The target is a glycolipid transfer protein domain-containing protein from sea urchins (Euechinoidea). Its binding site is mostly helical, with a patch of hydrophobic side chains next to a short loop and charged residues nearby. The binder is a nanobody (VHH).

Target sequence: MDVTVVRNNFTAAKSAAGDVDFEPFLKGYDEIARLYDSMGQVFHFASKDMRSRIKTVNNLTKEDGSVYTAVVKALDHEKAQGIKKKTKGGVTAASKILLEMHWDVAFFILIMKRMGEAQDDTKMSQVARKAYDDSLAPHNALPIRTAARLACKTLPIRKDFVEKYLKQNTAEAVALLPATIGALKAIHSIMEAAFIKNDLMKEAEAEAARNKAEDATQPGV

Starting nanobody: EVQLVESGGGVVQPGRSLRLSCAASGFTISSSTMHWVRQAPGKGLEWIGNIWPLGLTAYNPSLKSLVTISRDDSTNTLYLQMNSLRAEDTAIYYCARGDLIGSSRLEEIFDSWGKGTLVTVSS

Modelled complex:
Amino acid sequence: MDVTVVRNNFTAAKSAAGDVDFEPFLKGYDEIARLYDSMGQVFHFASKDMRSRIKTVNNLTKEDGSVYTAVVKALDHEKAQGIKKKTKGGVTAASKILLEMHWDVAFFILIMKRMGEAQDDTKMSQVARKAYDDSLAPHNALPIRTAARLACKTLPIRKDFVEKYLKQNTAEAVALLPATIGALKAIHSIMEAAFIKNDLMKEAEAEAARNKAEDATQPGV
Amino acid sequence: EVQLVESGGGVVQPGRSLRLSCAASGFTISSSTMHWVRQAPGKGLEWIGNIWPLGLTAYNPSLKSLVTISRDDSTNTLYLQMNSLRAEDTAIYYCARGDLIGSSRLEEIFDSWGKGTLVTVSS
């Protein structure tokens, strides 16, 4: 994974109108998915899932390229049309897919932030597990959480993680992180506001609370 | 046509063991992620565990000491071994097929289900 590709595309995704343009957003999101590709088969479910979401967004653009070009525009359209789960063309609605991608970006922000704050001998298994539990885990059913937590156990110390999976060395990656995280947070903030504006959080928050409660009752979680 | 048929349910005394079977047709079980799930009377679905194509297993942490998932690729059959059965293990047991696709809801993971087999744990 090339940290500069993530930074540059998430910077470019913020439009002059204050929206999030799909094309650079998807390029940056795909580069994040390349991180999981490099980690081998244990993480392949994550990269496959992310690529399926990219395909769905591209299908929305093919269905209606006048509307499905930017996040705020797409969500406002679906709200106005009463679209909730699927479009008339049978494609999963942007309201659902973009929210899932939003949670993936939140998880990636935490991983990168905490990796930058860690030491070279810090086990990335612990860093990744806690970042997953603090962000993405409540949005995944138990089979997914179990798989993701098992995958986190395979991660090496930070030194080896950077050497194996990032294009940059440790010094370069740490130097790039402030601007990269800043660009990611700017996009995340615009998307969060758009979901709140369109009343898209209530069902997801209820499901997240149920999943959190399930974890609190299980041994060894 | 994908078909999953569970068997091996019935009435069993507390503390006993039971092995459930799931006969699959229309696909090769070793090429898919296969799951066991259960539903107790008046309760929601509970995920028991899964087996991946390469044979690795994962389990619901609350059940992992009591259950074992295996398969026989030559007979295209999935198994659930349950030990030390309790009254709360009374449920309909289903085998299901589904890739681990990111969803907050358990039922959205599965693309195919069996009809289930009833296990009643009664003294």
């Amino acid at each position: 994974m090339d940290v500069t590709v993530v930074r540059n595309n998430f910077t470019a995704a913020k439009s002059a109108a204050g929206d999030v343009d799909f094309e650079p957003f998807l390029k940056g999101y795909d580069e994040i998915a390349r991180l999981y590709d490099s980690m081998g088969q244990v993480f392949h479910f994550a990269s496959k899932d992310m690529r399926s979401r990219i395909k769905t967004v591209n299908n929305l653009t093919k269905e209606d390229g006048s509307v499905y070009t930017a996040v705020v525009k797409a969500l406002d359209h679906e709200k106005a049309q009463g679209i909730k789960k699927k479009t008339k063309g049978g494609v999963t609605a942007a309201s659902k897919i973009l929210l899932e991608m939003h949670w993936d970006v939140a998880f990636f922000i935490l991983i990168m932030k905490r990796m930058g704050e860690a030491q070279d001998d810090t086990k990335m298994s612990q860093v990744a597990r806690k970042a997953y539990d603090d962000s993405l885990a409540p949005h995944n059913a138990l089979p997914i959480r179990t798989a993701a937590r098992l995958a986190c156990k395979t991660l090496p110390i930070r030194k080896d993680f950077v050497e194996k999976y990032l294009k940059q060395n440790t010094a370069e990656a740490v130097a790039l992180l402030p601007a990269t995280i800043g660009a990611l947070k700017a996009i995340h903030s615009i998307m969060e506001a758009a979901f709140i504006k369109n009343d898209l959080m209530k069902e997801a928050e209820a499901e997240a609370a149920r999943n959190k409660a399930e974890d609190a009752t299980q041994p060894g979680v | 046509e994908v078909q999953l048929v569970e068997s091996g349910g019935g009435v069993v005394q507390p503390g006993r063991s039971l092995r459930l079977s799931c006969a699959a047709s229309g696909f090769t079980i070793s090429s898919s992620t296969m799951h066991w799930v259960r539903q107790a009377p008046g309760k929601g679905l509970e995920w028991i565990g899964n087996i991946w194509p390469l044979g690795l297993t994962a389990y619901n942490p609350s059940l992992k000491s009591l259950v074992t998932i295996s398969r026989d690729d030559s007979t295209n059959t999935l198994y659930l071994q349950m030990n030390s059965l309790r009254a709360e293990d009374t449920a309909i047991y289903y085998c299901a097929r589904g890739d681990l696709i990111g969803s907050s809801r358990l039922e959205e993971i599965f693309d195919s289900w069996g009809k289930g087999t009833l296990v009643t744990v009664s003294s």

All structures and binding outcomes described here are computer predictions, not measurements. Residues are numbered sequentially along each chain, not by an antibody scheme. Each variant is built on and compared with the template, the best design so far.

In the starting model, the binder's CDR3 loop rests Leu100, Leu106 and Ile109 against target Pro143, with Leu100 and Ile109 also reaching target Ile144. Binder residues 102 to 104 form backbone hydrogen bonds to the target, while Asp99, Arg105 and Glu108 of the same loop form salt bridges. Binder Trp47 and Trp52 add nonpolar contact.

With glycine in place of binder Ser104, predicted binding strength is higher than for the starting design. Serine's contacts with target Glu207 and its packing against target His139 disappear, but the backbone hydrogen bonds to target His139 and Asn211 remain. Binder Ser62 also gains a backbone hydrogen bond to target Gln218. The serine side chain thus appears dispensable, and glycine may let the loop settle more easily. This variant becomes the template.

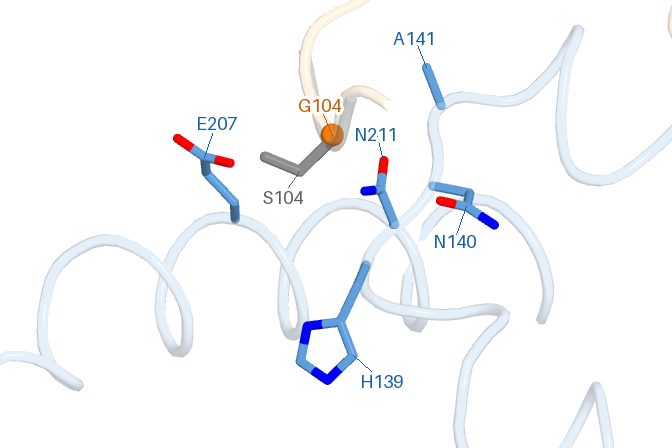
Glycine in place of binder Ser104 near target His139, Glu207 and Asn211, with the old side chain gray, the new residue orange and target residues blue. Here and below, any dashes link polar atoms that lie close in one sampled model; the text follows the consensus of the predictions, so the two can differ.

Glutamate in place of binder Ile109 is predicted to make the nanobody hold the target far less tightly. Isoleucine lies against target Pro143 and Ile144, whereas the variant has no reliable bound arrangement. Burying a charge against this nonpolar pair is probably costly.

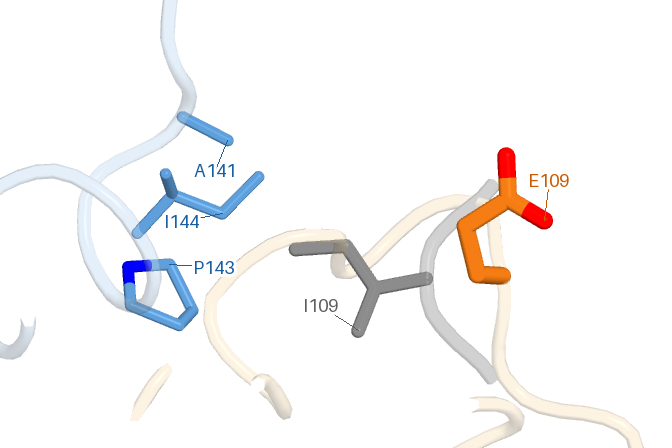
Glutamate in place of binder Ile109, laid onto the template's pose beside target Pro143 and Ile144.

With lysine in place of its Gly104, the binder ends up with about the same predicted affinity as the template. Glycine's bonds to target His139 and Asn211 give way to hydrogen bonds with target Asn140 and Ala141, the latter taken over from binder Ser103. Lysine also lies against target Glu100 and Trp103, but brings its charge near target Arg53. Gains and losses plausibly cancel, and glycine is retained.

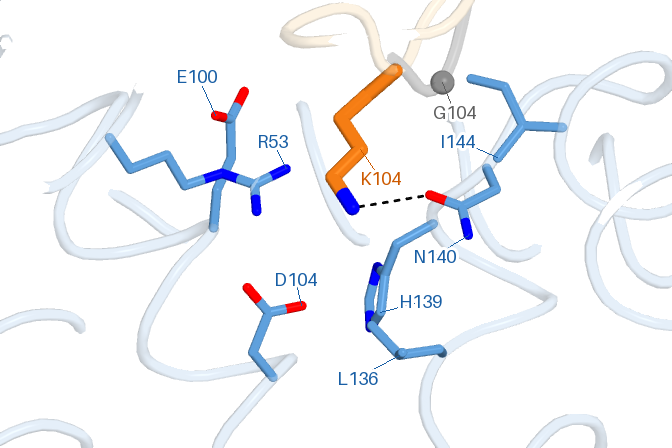
Lysine in place of binder Gly104, with target Arg53, Glu100, His139 and Asn140.

According to the model, glutamine in place of binder Leu106 likely diminishes binding sharply. Leucine meets the ring of target Pro143, and the variant cannot be placed with confidence. A polar amide is presumably a poor partner for that hydrocarbon surface.

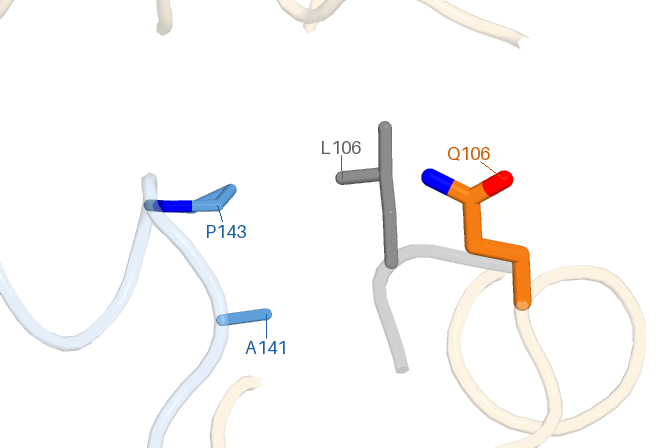
Glutamine in place of binder Leu106, laid onto the template's pose beside target Ala141 and Pro143.

Once isoleucine stands in place of binder Leu100, affinity is expected to be lower. The residue leaves target Pro143 and Ile144 and only grazes target His188, which suggests a shifted pose. Binder Trp52 loses target Ala147, and binder Gly104 loses its bond to target Asn211. Since both side chains are hydrophobic and equal in size, shape is the likely cause.

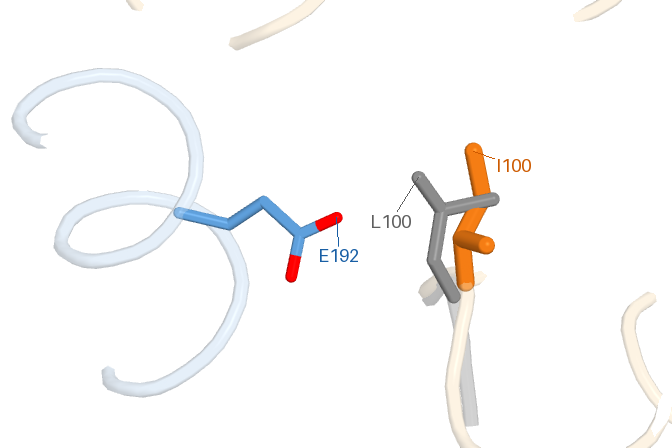
Isoleucine in place of binder Leu100 near target Glu192, with the template laid onto the variant's pose.

For tyrosine in place of binder Gly102, computed binding strength is far below the template's. Glycine makes a backbone hydrogen bond to target Asp49, while the variant yields no dependable pose. An aromatic ring may not fit where the loop runs so close to the target.

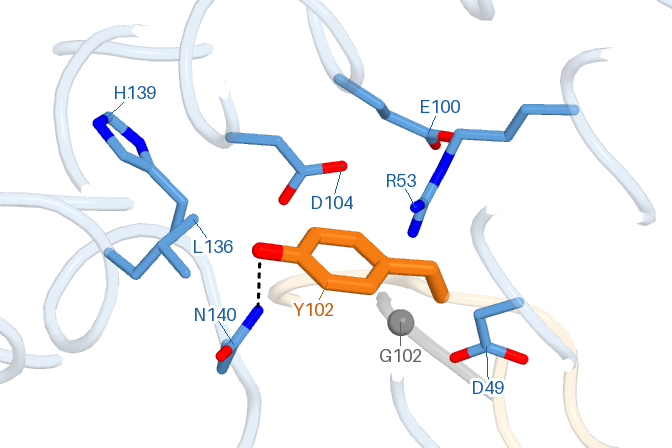
Tyrosine in place of binder Gly102, with target Asp49, Arg53 and Glu100.

Valine in place of binder Leu100 makes the modelled association much weaker. No trustworthy pose remains to compare with leucine's packing on target Pro143 and Ile144. Like isoleucine, valine branches next to the backbone, which may suit this part of the loop poorly.

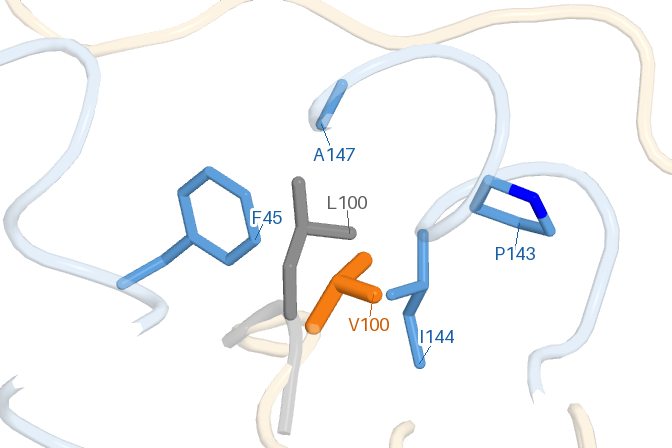
Valine in place of binder Leu100, laid onto the template's pose beside target Phe45, Pro143 and Ile144.

Given asparagine in place of its Ser103, the nanobody ends up a far weaker binder in the prediction. Serine pairs its backbone with that of target Ala141, but the variant's position is uncertain. The larger side chain may hinder the close approach this bond needs.

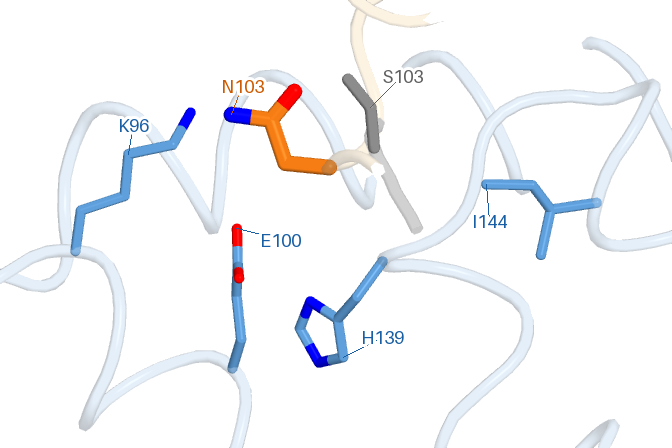
Asparagine in place of binder Ser103, with target Lys96, Glu100 and His139.

The model indicates that proline in place of binder Ile109 likely weakens binding greatly. It finds no convincing complex without isoleucine against target Pro143 and Ile144. Proline is nonpolar, but its short reach and constrained backbone may prevent the same fit.

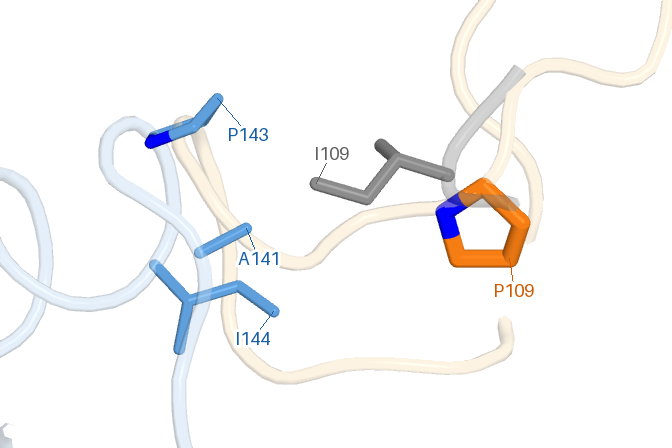
Proline in place of binder Ile109, laid onto the template's pose beside target Pro143 and Ile144.

With proline in place of binder Leu100, expected affinity is essentially unchanged. Packing against target Pro143 and Ile144 dwindles to light contact with target Phe45 and Ile144. Binder Ile101 now meets target Asp49, while binder Ser62 loses its bond to target Gln218. Proline may offset the lost contact by holding the loop in a suitable shape. The template keeps leucine.

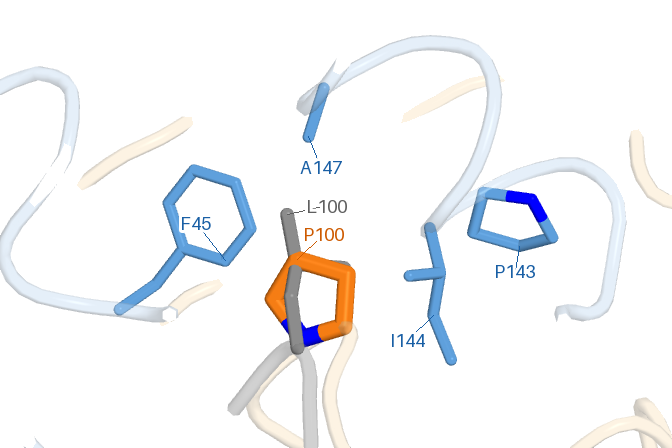
Proline in place of binder Leu100, with target Phe45, Pro143 and Ile144.

With arginine in place of binder Gly102, predicted binding strength falls far below the template's. Glycine bonds to target Asp49, yet arginine gives no credible pose despite its complementary charge. Taken with tyrosine, this suggests a need for glycine's small size or backbone freedom.

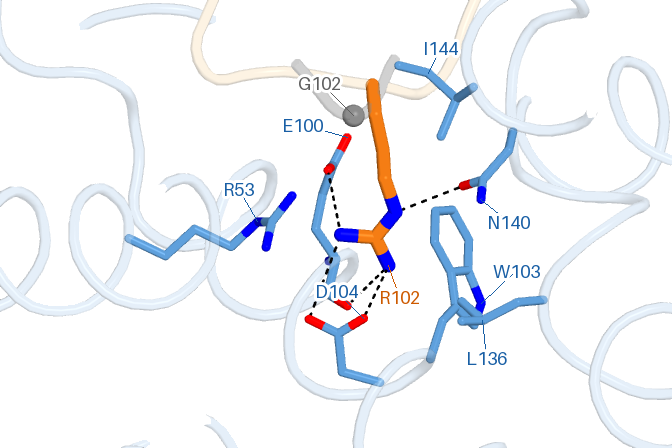
Arginine in place of binder Gly102, with target Arg53, Glu100 and Asp104.

Phenylalanine in place of binder Leu100 is computed to loosen binding greatly. The model cannot settle on a bound position. A broad, rigid ring may be unable to occupy leucine's space against target Pro143 and Ile144.

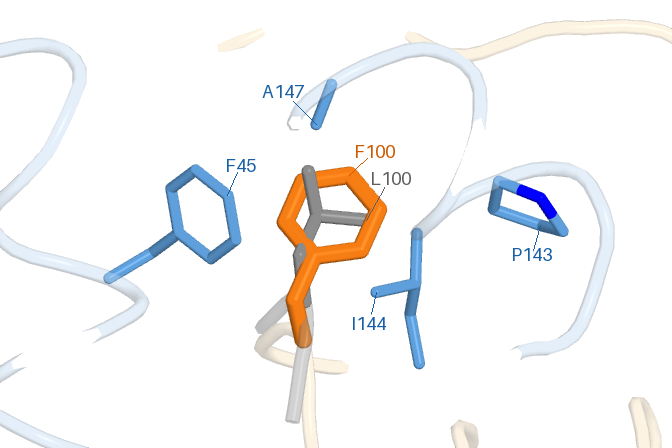
Phenylalanine in place of binder Leu100, with target Phe45, Pro143 and Ile144.

Methionine in place of binder Leu100 leaves the nanobody a much weaker predicted binder. Its placement is too uncertain to show whether leucine's contacts with target Pro143 and Ile144 survive. Hydrophobicity alone appears insufficient, and a flexible chain may support the loop less well than leucine or proline.

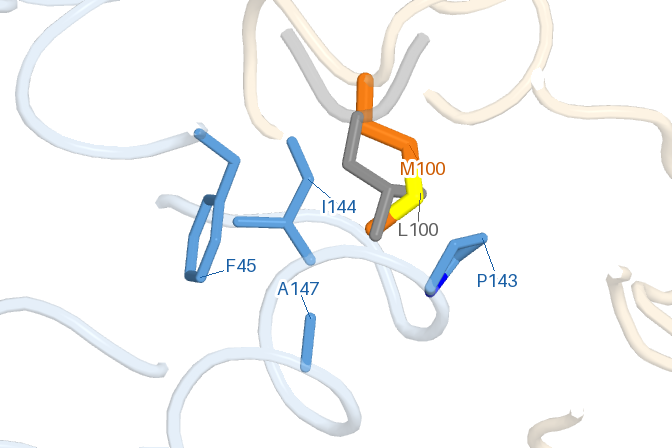
Methionine in place of binder Leu100, with target Pro143, Ile144 and Ala147.

In the model, lysine in place of binder Arg105 likely reduces binding severely. The template's arginine lies against target Glu207, and the variant has no well-defined pose. Because the charge is conserved, arginine's longer reach or flat guanidinium group may be what matters.

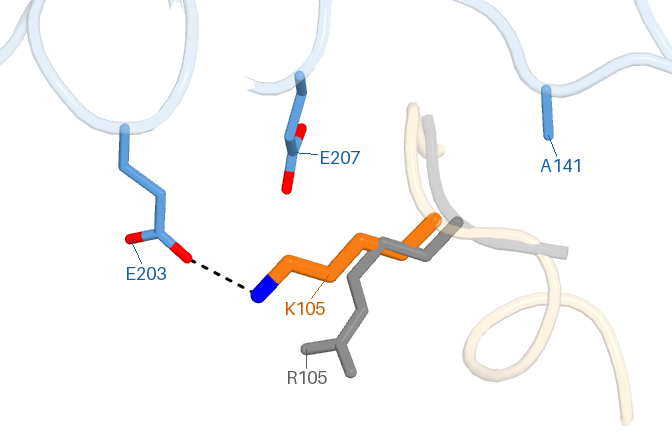
Lysine in place of binder Arg105, with target Glu203 and Glu207.

Once glycine is in place of Leu54 in the binder's CDR2, predicted affinity is much higher. Neither residue touches the target consistently. Elsewhere, binder Asn60 replaces binder Ser62 as a hydrogen-bond partner of target Gln218, and binder Pro61 loses contact with target Val221. These small shifts do not explain so large a gain, which may arise within CDR2 itself. The replacement joins Gly104 in the template.

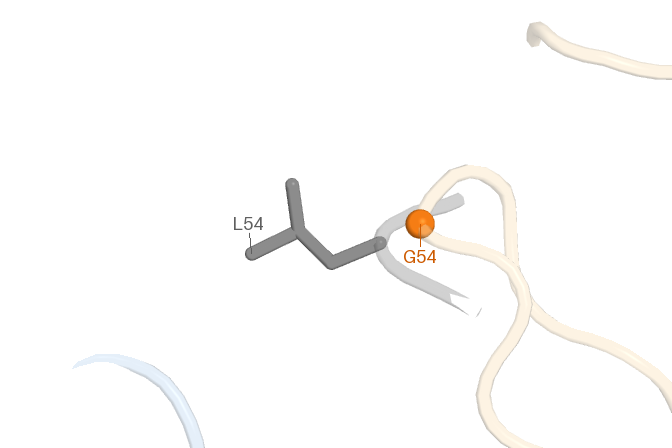
Glycine in place of binder Leu54, with no target residue close enough to be drawn.

For isoleucine in place of Ala58 in the binder's CDR2, modelled binding strength is higher than for the template. Alanine only brushes target Thr146 and Leu150, whereas isoleucine fits against both and against target Ala147. Binder Trp52 gains contact with target Val42 and Phe45, and the bond to target Gln218 returns from binder Asn60 to Ser62. The larger side chain probably covers nonpolar surface that alanine leaves open. This variant becomes the template.

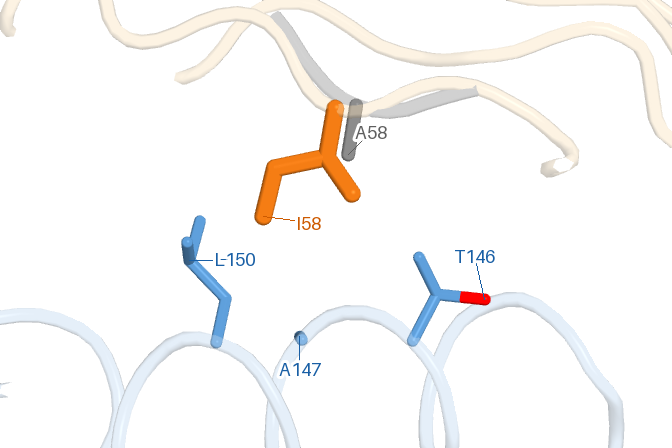
Isoleucine in place of binder Ala58, with target Thr146, Ala147 and Leu150.

Leucine in place of binder Ser103 is predicted to make the nanobody bind less tightly. The backbone hydrogen bond with target Ala141 is exchanged for packing against target Glu100. A nonpolar group beside an acid is probably poor compensation, and, as with asparagine, extra bulk may displace the loop. Serine is retained.

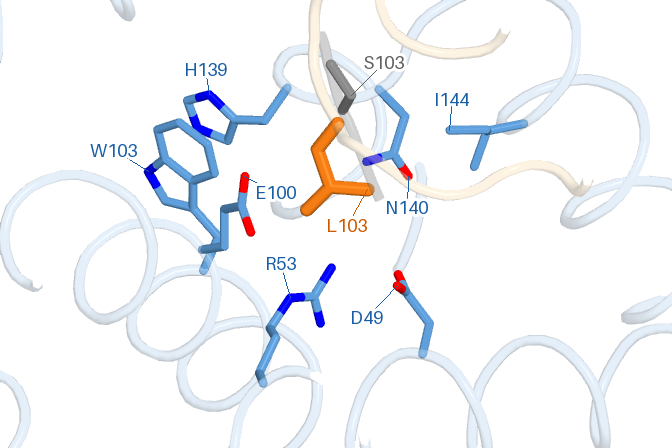
Leucine in place of binder Ser103, with target Glu100, His139 and Asn140.

The best design of the series carries Gly54, Ile58 and Gly104. It is predicted to bind far more strongly than the starting nanobody, and its interface is modelled with confidence.

Final nanobody: EVQLVESGGGVVQPGRSLRLSCAASGFTISSSTMHWVRQAPGKGLEWIGNIWPGGLTIYNPSLKSLVTISRDDSTNTLYLQMNSLRAEDTAIYYCARGDLIGSGRLEEIFDSWGKGTLVTVSS

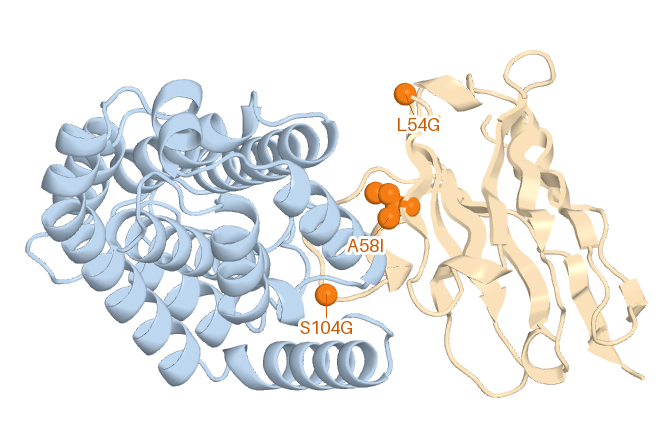
The final complex, with the target pale blue, the binder pale orange and the replacements at binder positions 54, 58 and 104 as orange spheres.

The predictions favor a binder that covers the target's hydrophobic patch with closely fitting nonpolar side chains. Binder Leu100, Leu106 and Ile109 gather around target Pro143, while binder Trp47 and Ile58 extend the coverage from target Leu142 to Leu150. Binder Trp52 meets target Val42 and Phe45, although neither tryptophan is varied here. At binder position 100, only proline matches leucine among the replacements tried.

Where CDR3 bonds through its backbone, the predictions favor glycine at 102 and serine at 103, while 104 accepts glycine or lysine. They also prefer glycine to leucine at binder position 54, away from direct contact. In the final model, binder Arg105 pairs with target Glu203 and Glu207, and the unvaried binder Glu108 with target Lys96. The binder replacements to avoid, as modelled, are polar or charged residues at 106 and 109, proline at 109, larger side chains at 102 and 103, and even seemingly conservative exchanges such as isoleucine at 100 or lysine at 105.